A leucine on one strand of the target lies amid charged and polar neighbours, with a helix and several loops close by. This site belongs to an ACT domain-containing protein from Nitrososphaerota, and the sequence may be just one domain of it.

Target sequence: MARHVFTTLVEDSLEAIIKVLLTTRQAQARLISAEVSDPGIENVKLLTMSVSIKPEKAEWLKRKLSNLPTVLEANYIEVGTGLKERTIM

Starting binder, a 120-residue nanobody: QVKLQQSGGGLVQPGGSLRLSCAASESISNINRAGWYRQAPGNQRELVATILDDGRTFYADSVKGRFTISRDNAKNTVYLQMNNLEPGDTAVYYCNLKVPVDDTDSDNYWGQGTQVTVSS

Predicted structure:
């Protein structure tokens, strides 16, 4: 299990956002946080999800989200690949 | 395996119009969606317009009211009509088709890119 951040451009409707969350559950991902924001496209929302997911499932989830009729784009990054650890405590 | 041939584009004065075309080598009647993207030098590629399988369209705020995406399934072609062009529209434009492989998977096909230059 590893932290991933998924970004999804989705139609501005509760039904579309609910479907994204349900699809994320199908990947057996644990939702850590979710944020809905304005991406500069009318009638579209940016859904940003921080999840705990098996790394081999991340690409599967991206493809599933991208295939939803109400989703324009889906991408992800793995957390920590470019983040410096500040363990000097 | 879908091949995309882009045409249109070129040099135009501000306020001018261009129409971009993206012809597919196979039927486009079963696509999930089609889109137009653009990339200016030094910038990230950005979504410009999308048309869904049910005909709904979405546009970036920067082009809304000036650009129109459309498709003609009989000609296997997707279009971007660009009106009232501005220097800020200068970019390489790419078409994209997302085609279902099965219920949960799809292939993305990209055109080769077409330069649009808006210069006074």
């Amino acid at each position: 299990m590893a932290r991933h951040v998924f970004t999804t451009l989705v139609e501005d409707s509760l039904e579309a956002i609910i479907k994204v969350l349900l699809t994320t559950r199908q990947a057996q991902a644990r939702l850590i946080s979710a944020e809905v924001s304005d991406p500069g496209i009318e009638n579209v929302k940016l859904l940003t999800m921080s999840v705990s997911i098996k790394p081999e499932k991340a690409e599967w989830l991206k493809r599933k989200l991208s295939n939803l009729p109400t989703v324009l784009e889906a991408n992800y990054i793995e957390v920590g690949t470019g983040l410096k650890e500040r363990t000097i405590m | 395996q879908v091949k995309l041939q882009q045409s249109g584009g070129g040099l135009v004065q501000p306020g001018g119009s261009l129409r971009l075309s993206c012809a597919a080598s196979e039927s486009i009647s079963n696509i999930n969606r089609a889109g137009w993207y653009r990339q200016a030098p030094g910038n990230q590629r950005e979504l410009v317009a999308t048309i869904l399988d049910d005909g709904r369209t979405f546009y970036a705020d920067s082009v809304k009211g000036r650009f129109t995406i459309s498709r003609d399934n009989a000609k296997n072609t997707v279009y971007l009509q660009m009106n009232n062009l501005e220097p800020g529209d200068t970019a390489v434009y790419y078409c994209n088709l997302k085609v279902p492989v099965d219920d949960t998977d799809s292939d993305n096909y990209w055109g080769q890119g077409t330069q649009v230059t808006v210069s006074s």

All structures and outcomes here are computed, so each ranking is a prediction of binding from a model's score for the interface. Residues are numbered sequentially along each chain, without an antibody numbering scheme.

At the start, the binder's Leu47 and Thr50 rest on that leucine, the target's Leu72, and its Arg33 hydrogen-bonds to the backbone of target Val71. Binder Phe58 lies against target Glu11, Asn43 and Val44, while binder Arg56 and Lys64 form salt bridges with target Glu11 and Glu42, respectively. Each step alters the current lead, the best design so far.

## Step 1: Position 32

N32K, in CDR1, ranks far higher than the starting design. The asparagine had no lasting contact, whereas the lysine lies against target Asn67 and hydrogen-bonds to its backbone, probably thanks to its longer reach. Binder Tyr37 also gains a hydrogen bond to target Glu73, and binder Asp107 a salt bridge to target Arg63. This becomes the current lead.

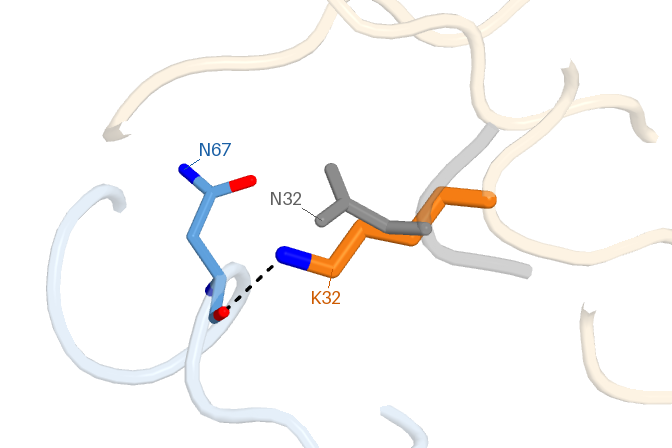
N32K beside target Asn67, with the old side chain in gray, the new one in orange and the target in blue. Each close-up shows one of several predicted models, with close polar atoms joined by dashes; some don't hold up in repeat predictions, and the text doesn't count them.

## Step 2: Positions 52 and 106

L52I in CDR2 and S106I in CDR3 leave the ranking about level, and neither is kept. Binder position 52 stays at the fringe of the interface. Ile106 retains a backbone bond to target Arg63 but trades the serine's hydrogen bonds to target Asn67 for packing on Ser66 and Asn67, possibly an even exchange.

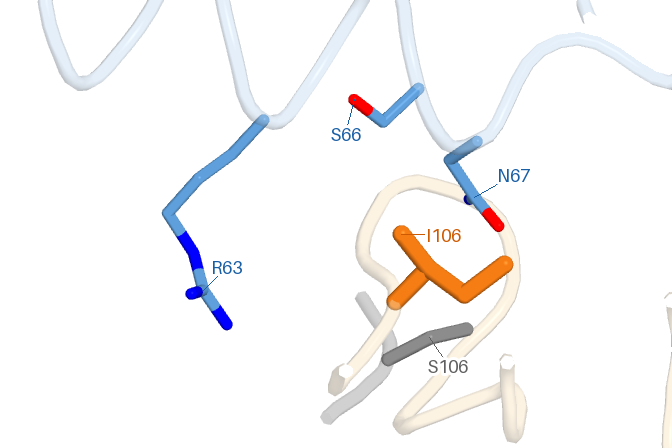
S106I with target Arg63, Ser66 and Asn67.

## Step 3: Positions 33 and 98

With R33T in CDR1 and K98R in CDR3, the design ranks lower and is dropped. Binder Arg33 bonded to the backbone of target Val71 and Leu72, while threonine only grazes Leu72. Binder Arg98 gains packing and a backbone bond at target Ser66, but binder Lys32 loses its bond to target Asn67. The losses seem to outweigh the gains.

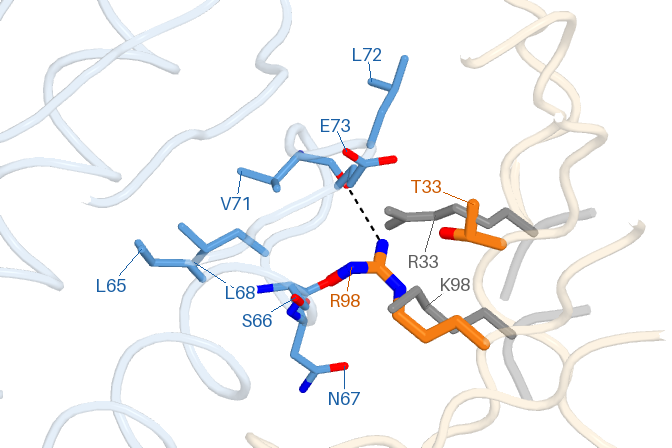
R33T and K98R near target Ser66, Val71 and Leu72.

## Step 4: Positions 50 and 59

The CDR2 pair T50S and Y59R is inferior by the score, so the current lead stands. Serine lacks the threonine's methyl group and hardly reaches target Leu72. Binder Arg59 adds a salt bridge and a backbone bond to target Glu42, which the tyrosine only brushed. Lost cover on the leucine may be the cost, though the changes are not separated.

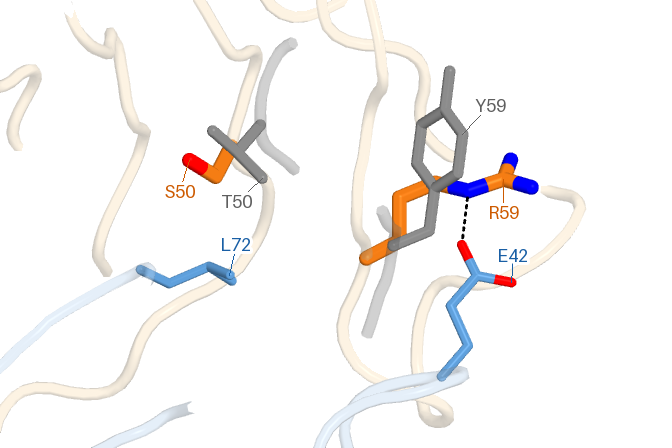
Y59R and T50S with target Glu42 and Leu72.

## Step 5: Positions 58 and 59

F58H with Y59W, both in CDR2, ranks lower and is set aside. Binder Phe58 covered target Glu11, Val44 and Leu72; the more polar histidine meets Ile41, Val44 and the backbone of Glu42. Binder Trp59 adds little. The pose shifts and binder Lys32 leaves target Asn67 for Glu11, so the penalty may be spread across the interface.

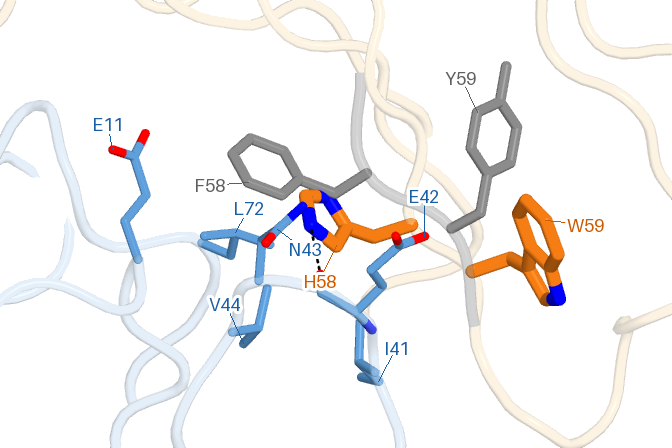
F58H and Y59W near target Glu11, Ile41, Glu42, Val44 and Leu72.

## Step 6: Positions 98 and 106

K98Y and S106T, in CDR3, are together superior by the score, and both enter the current lead. The tyrosine ring gives target Ser66 a broad surface where the lysine made only glancing contact. Binder Thr106 packs against target Asn67 in place of the serine's hydrogen bonds. Binder Arg33 also gains a bond to the backbone of target Ser66, and binder Thr104 one to target Lys64. A closer fit along the helix is plausible, but credit belongs to the pair.

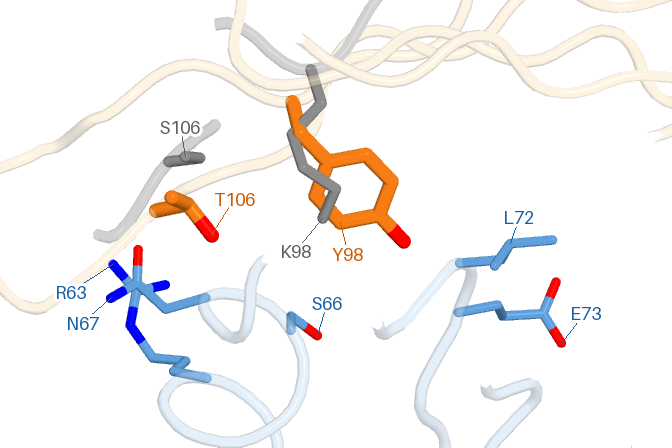
S106T and K98Y with target Arg63, Ser66 and Asn67.

## Step 7: Positions 58 and 106

Combining F58K and T106N ranks far lower, and both are discarded. The model finds no reliable pose, so there are no new contacts to read. Putting a charge where the binder's ring covered target Val44 and Leu72 could be responsible, as could disturbing binder Thr106 at target Asn67.

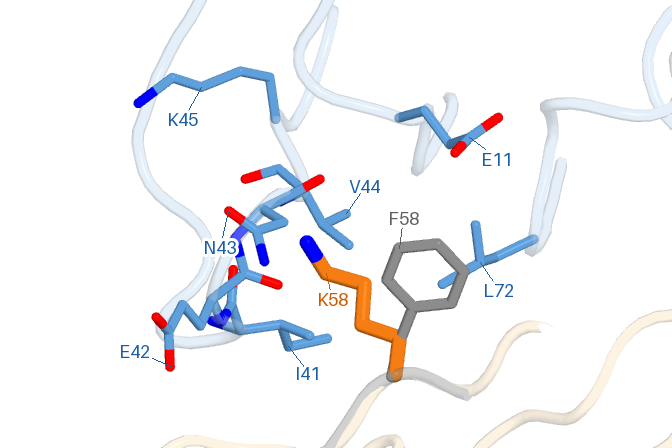
F58K laid onto the earlier design's pose, near target Glu11, Val44 and Leu72.

## Step 8: Positions 33 and 107

R33K with the CDR3 change D107N is inferior by the score and goes no further. Lysine keeps the bonds to the backbone of target Ser66 and Val71 but misses that of Leu72, perhaps because its single amine cannot span what arginine's branched tip does. Neutral Asn107 gives up the binder's salt bridge from that position to target Arg63. Either loss could matter.

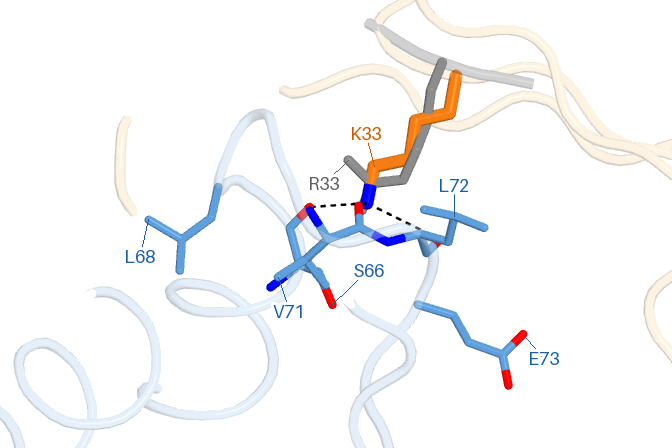
R33K with target Ser66, Val71 and Leu72.

## Step 9: Positions 50 and 106

T50D plus T106P ranks far lower and is rejected. No trustworthy pose emerges. Aspartate would bring a charge against target Leu72, and proline would constrain CDR3 where the threonine met target Asn67, but both explanations are conjecture.

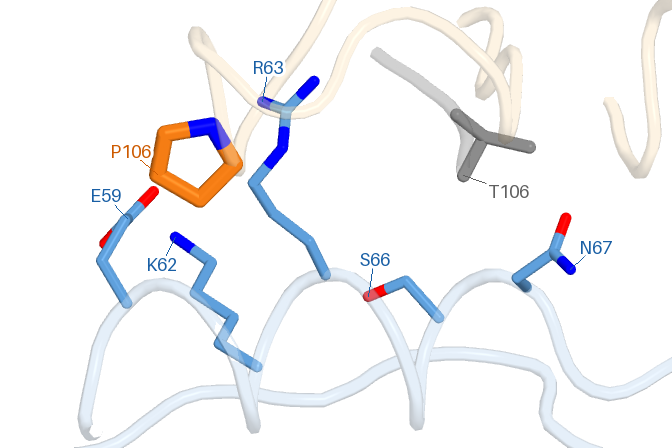
T106P laid onto the earlier design's pose, near target Arg63, Ser66 and Asn67.

## Step 10: Position 28

I28V, in CDR1, scores about the same, and the current lead keeps its isoleucine. Neither side chain holds a contact with the target, which fits the result. A few contacts elsewhere come and go without evident net effect.

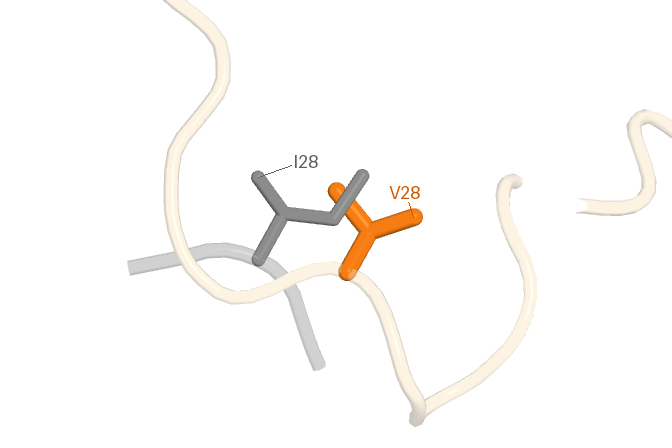
I28V, with no target residue near enough to draw.

## Step 11: Positions 58 and 107

The design carrying F58M and D107Q ranks far lower and is not retained. Methionine still covers target Glu11, Val44 and Leu72, missing only Asn43. Glutamine cannot keep the salt bridge to target Arg63, and binder Thr104 loses its bonds to target Lys64. The contacts point toward a loosened CDR3, although the missing ring may contribute.

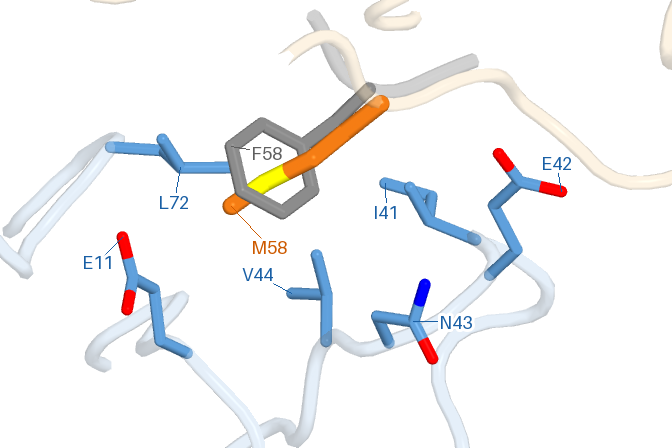
F58M with target Glu11, Asn43, Val44 and Leu72.

## Step 12: Position 33

On its own, R33T is inferior by the score, so arginine stays. Threonine appears too short to bond with the backbone of target Ser66, Val71 and Leu72. Binder Lys32 picks up bonds to the backbone of target Ser66, Leu68 and Val71, apparently without making up the difference.

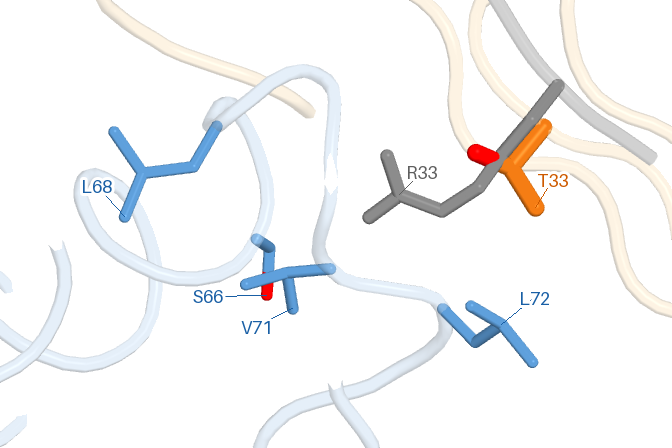
R33T with target Ser66, Leu68, Val71 and Leu72.

## Step 13: Positions 52 and 108

L52F in CDR2 and N108E in CDR3 rank higher, and both join the current lead. Binder Leu52 only skimmed target Pro69, whereas the larger phenylalanine settles on Val71 and Leu72. Binder Glu108 forms a salt bridge with target Lys62, where asparagine had no regular partner. Both suit their surroundings, one nonpolar and one basic, but their shares of the gain are unknown.

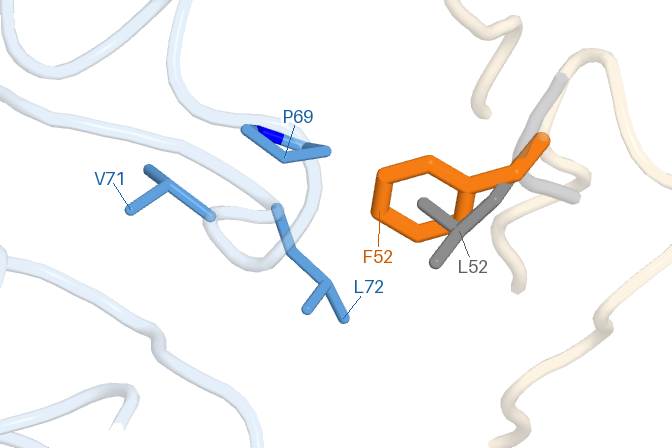
L52F with target Pro69, Val71 and Leu72.

## Step 14: Positions 58 and 106

F58D with T106R is far inferior by the score and is abandoned. The model cannot place this binder with confidence. Aspartate would replace the ring with a negative charge near target Glu11, and arginine would add a positive one near target Arg63, so repulsion is possible at either spot.

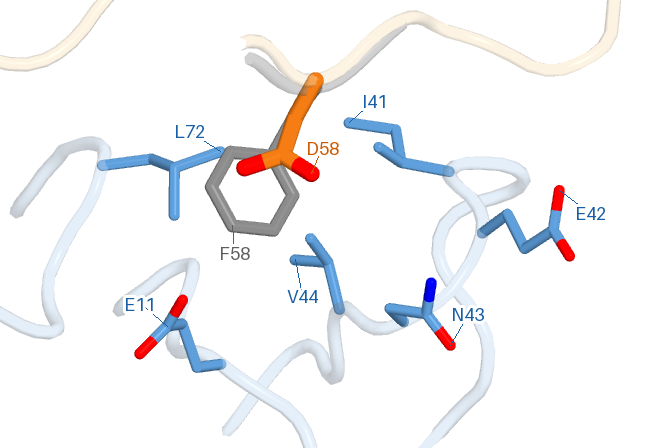
F58D laid onto the earlier design's pose, near target Glu11, Val44 and Leu72.

## Step 15: Position 104

The single CDR3 change T104V ranks lower, leaving threonine in place. Valine is similar in size but has no hydroxyl. It rests on target Trp60 and Lys64, and the threonine's hydrogen bonds to target Lys64 and Asn67 disappear. Binder Thr106 and Asp107 also lose their links to target Arg63, suggesting that the hydroxyl helps position the loop.

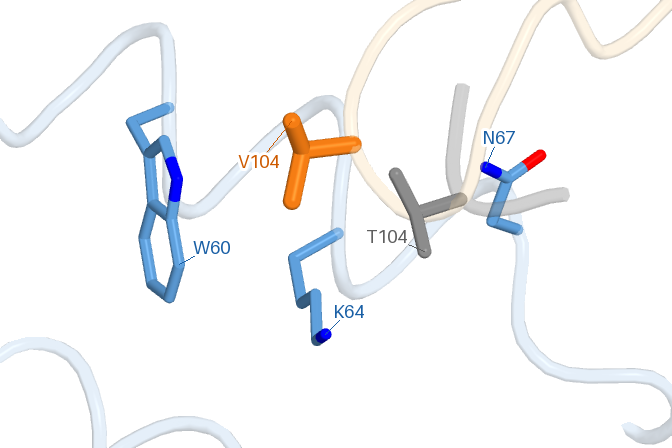
T104V with target Trp60, Lys64 and Asn67, the old binder laid onto the new pose.

## Step 16: Position 103

D103P, in CDR3, ranks roughly even with the current lead and is not adopted. Both residues bond to target Asn67 through the binder's backbone, so the side chain probably matters little.

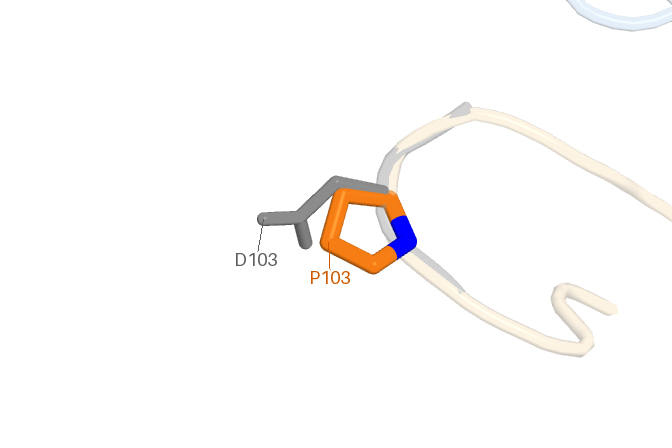
D103P, with no target residue close enough to show.

## Step 17: Positions 98 and 107

Y98K together with D107S ranks far lower, and neither is carried forward. The lysine scarcely meets target Ser66, where the tyrosine packed, and serine forfeits the salt bridge to target Arg63. Binder Phe52 also slips off target Val71. Losing both holds on the helix may explain the size of the drop.

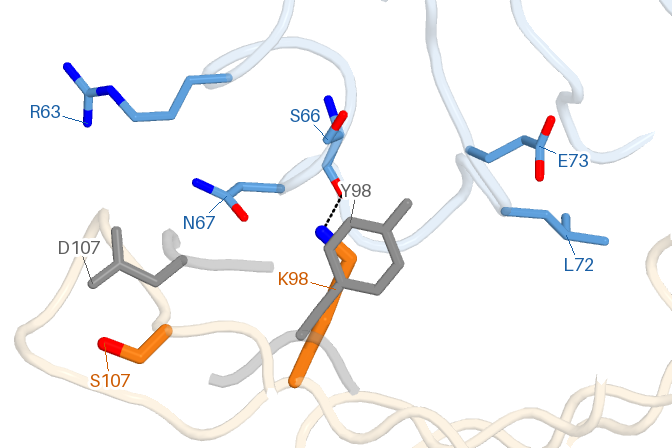
Y98K and D107S with target Arg63, Ser66 and Asn67.

## Step 18: Position 33

R33T, now made alongside binder Phe52 and Glu108, is far inferior by the score and is dropped. No dependable pose is found. This agrees with step 12 in suggesting that the arginine's bonds to the target backbone anchor the binder.

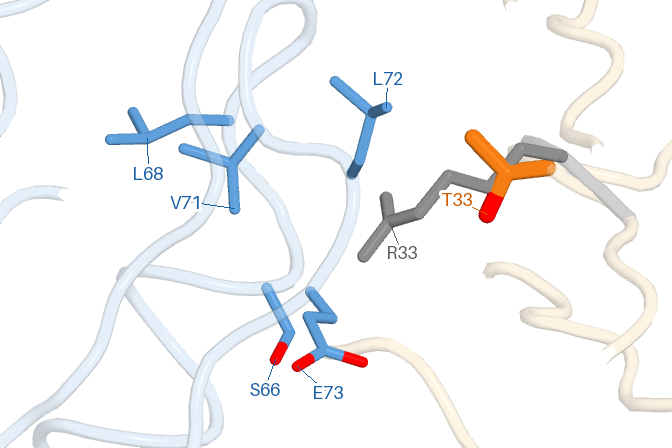
R33T laid onto the earlier design's pose, near target Ser66, Val71 and Leu72.

## Step 19: Positions 33 and 59

R33V with Y59W ranks far lower, and the current lead is unchanged. The pose is too uncertain to interpret. Valine's side chain cannot hydrogen-bond to the target backbone, a likely cause, though a bulky tryptophan near target Ile41 and Glu42 may also play a part.

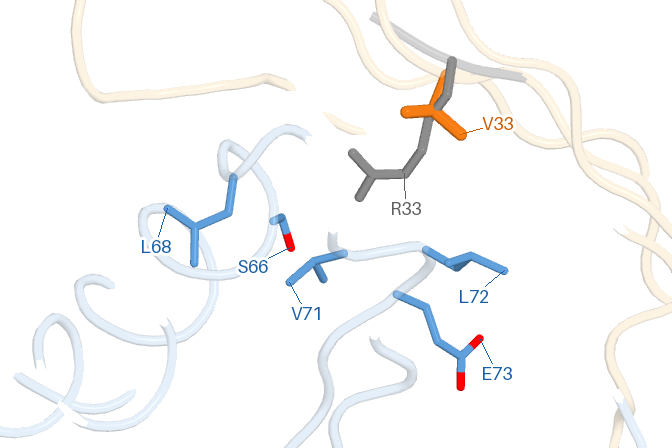
R33V laid onto the earlier design's pose, near target Ser66, Val71 and Leu72.

## The best design and what the predictions favor

The best design comes from step 13 and carries N32K, L52F, K98Y, S106T and N108E. It ranks far higher than the start, with a confidently predicted interface.

Its sequence: QVKLQQSGGGLVQPGGSLRLSCAASESISNIKRAGWYRQAPGNQRELVATIFDDGRTFYADSVKGRFTISRDNAKNTVYLQMNNLEPGDTAVYYCNLYVPVDDTDTDEYWGQGTQVTVSS

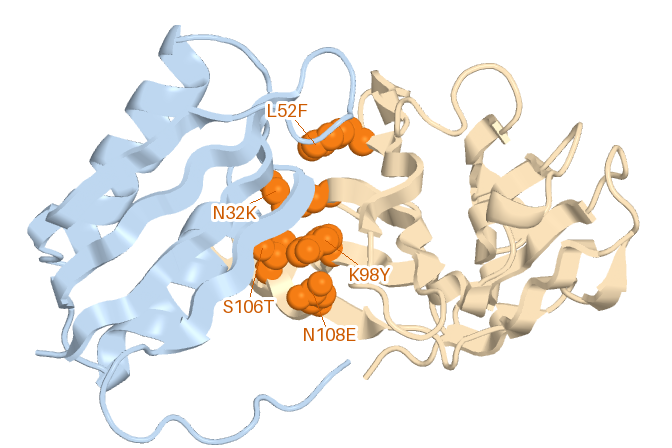
The whole final complex, with the target pale blue, the binder pale orange and the side chains that differ from the start as orange spheres.

The predictions favor long, basic side chains in CDR1: Arg33 reaching the backbone of target Ser66, Val71 and Leu72, and Lys32 reaching target Asn67. Along the target's helix they favor the binder's Thr104 hydroxyl at Lys64. These preferences rest on single changes and are the best supported.

Paired changes suggest the rest. Around target Leu72, the favored cover is uncharged and largely nonpolar, from binder Thr50, Phe52 and Phe58, alongside the untested Leu47. Binder Tyr98 suits target Ser66, and acidic Asp107 and Glu108 complement target Arg63 and Lys62. The binder's Asp105, Arg56 and Lys64 also form salt bridges, but were never varied.

The predictions argue against shortening binder Arg33 or making Thr104 nonpolar. With less certainty, they disfavor replacing Phe58, shrinking or charging Thr50, and neutralizing Asp107. Binder positions 28 and 103 look tolerant of the changes tried.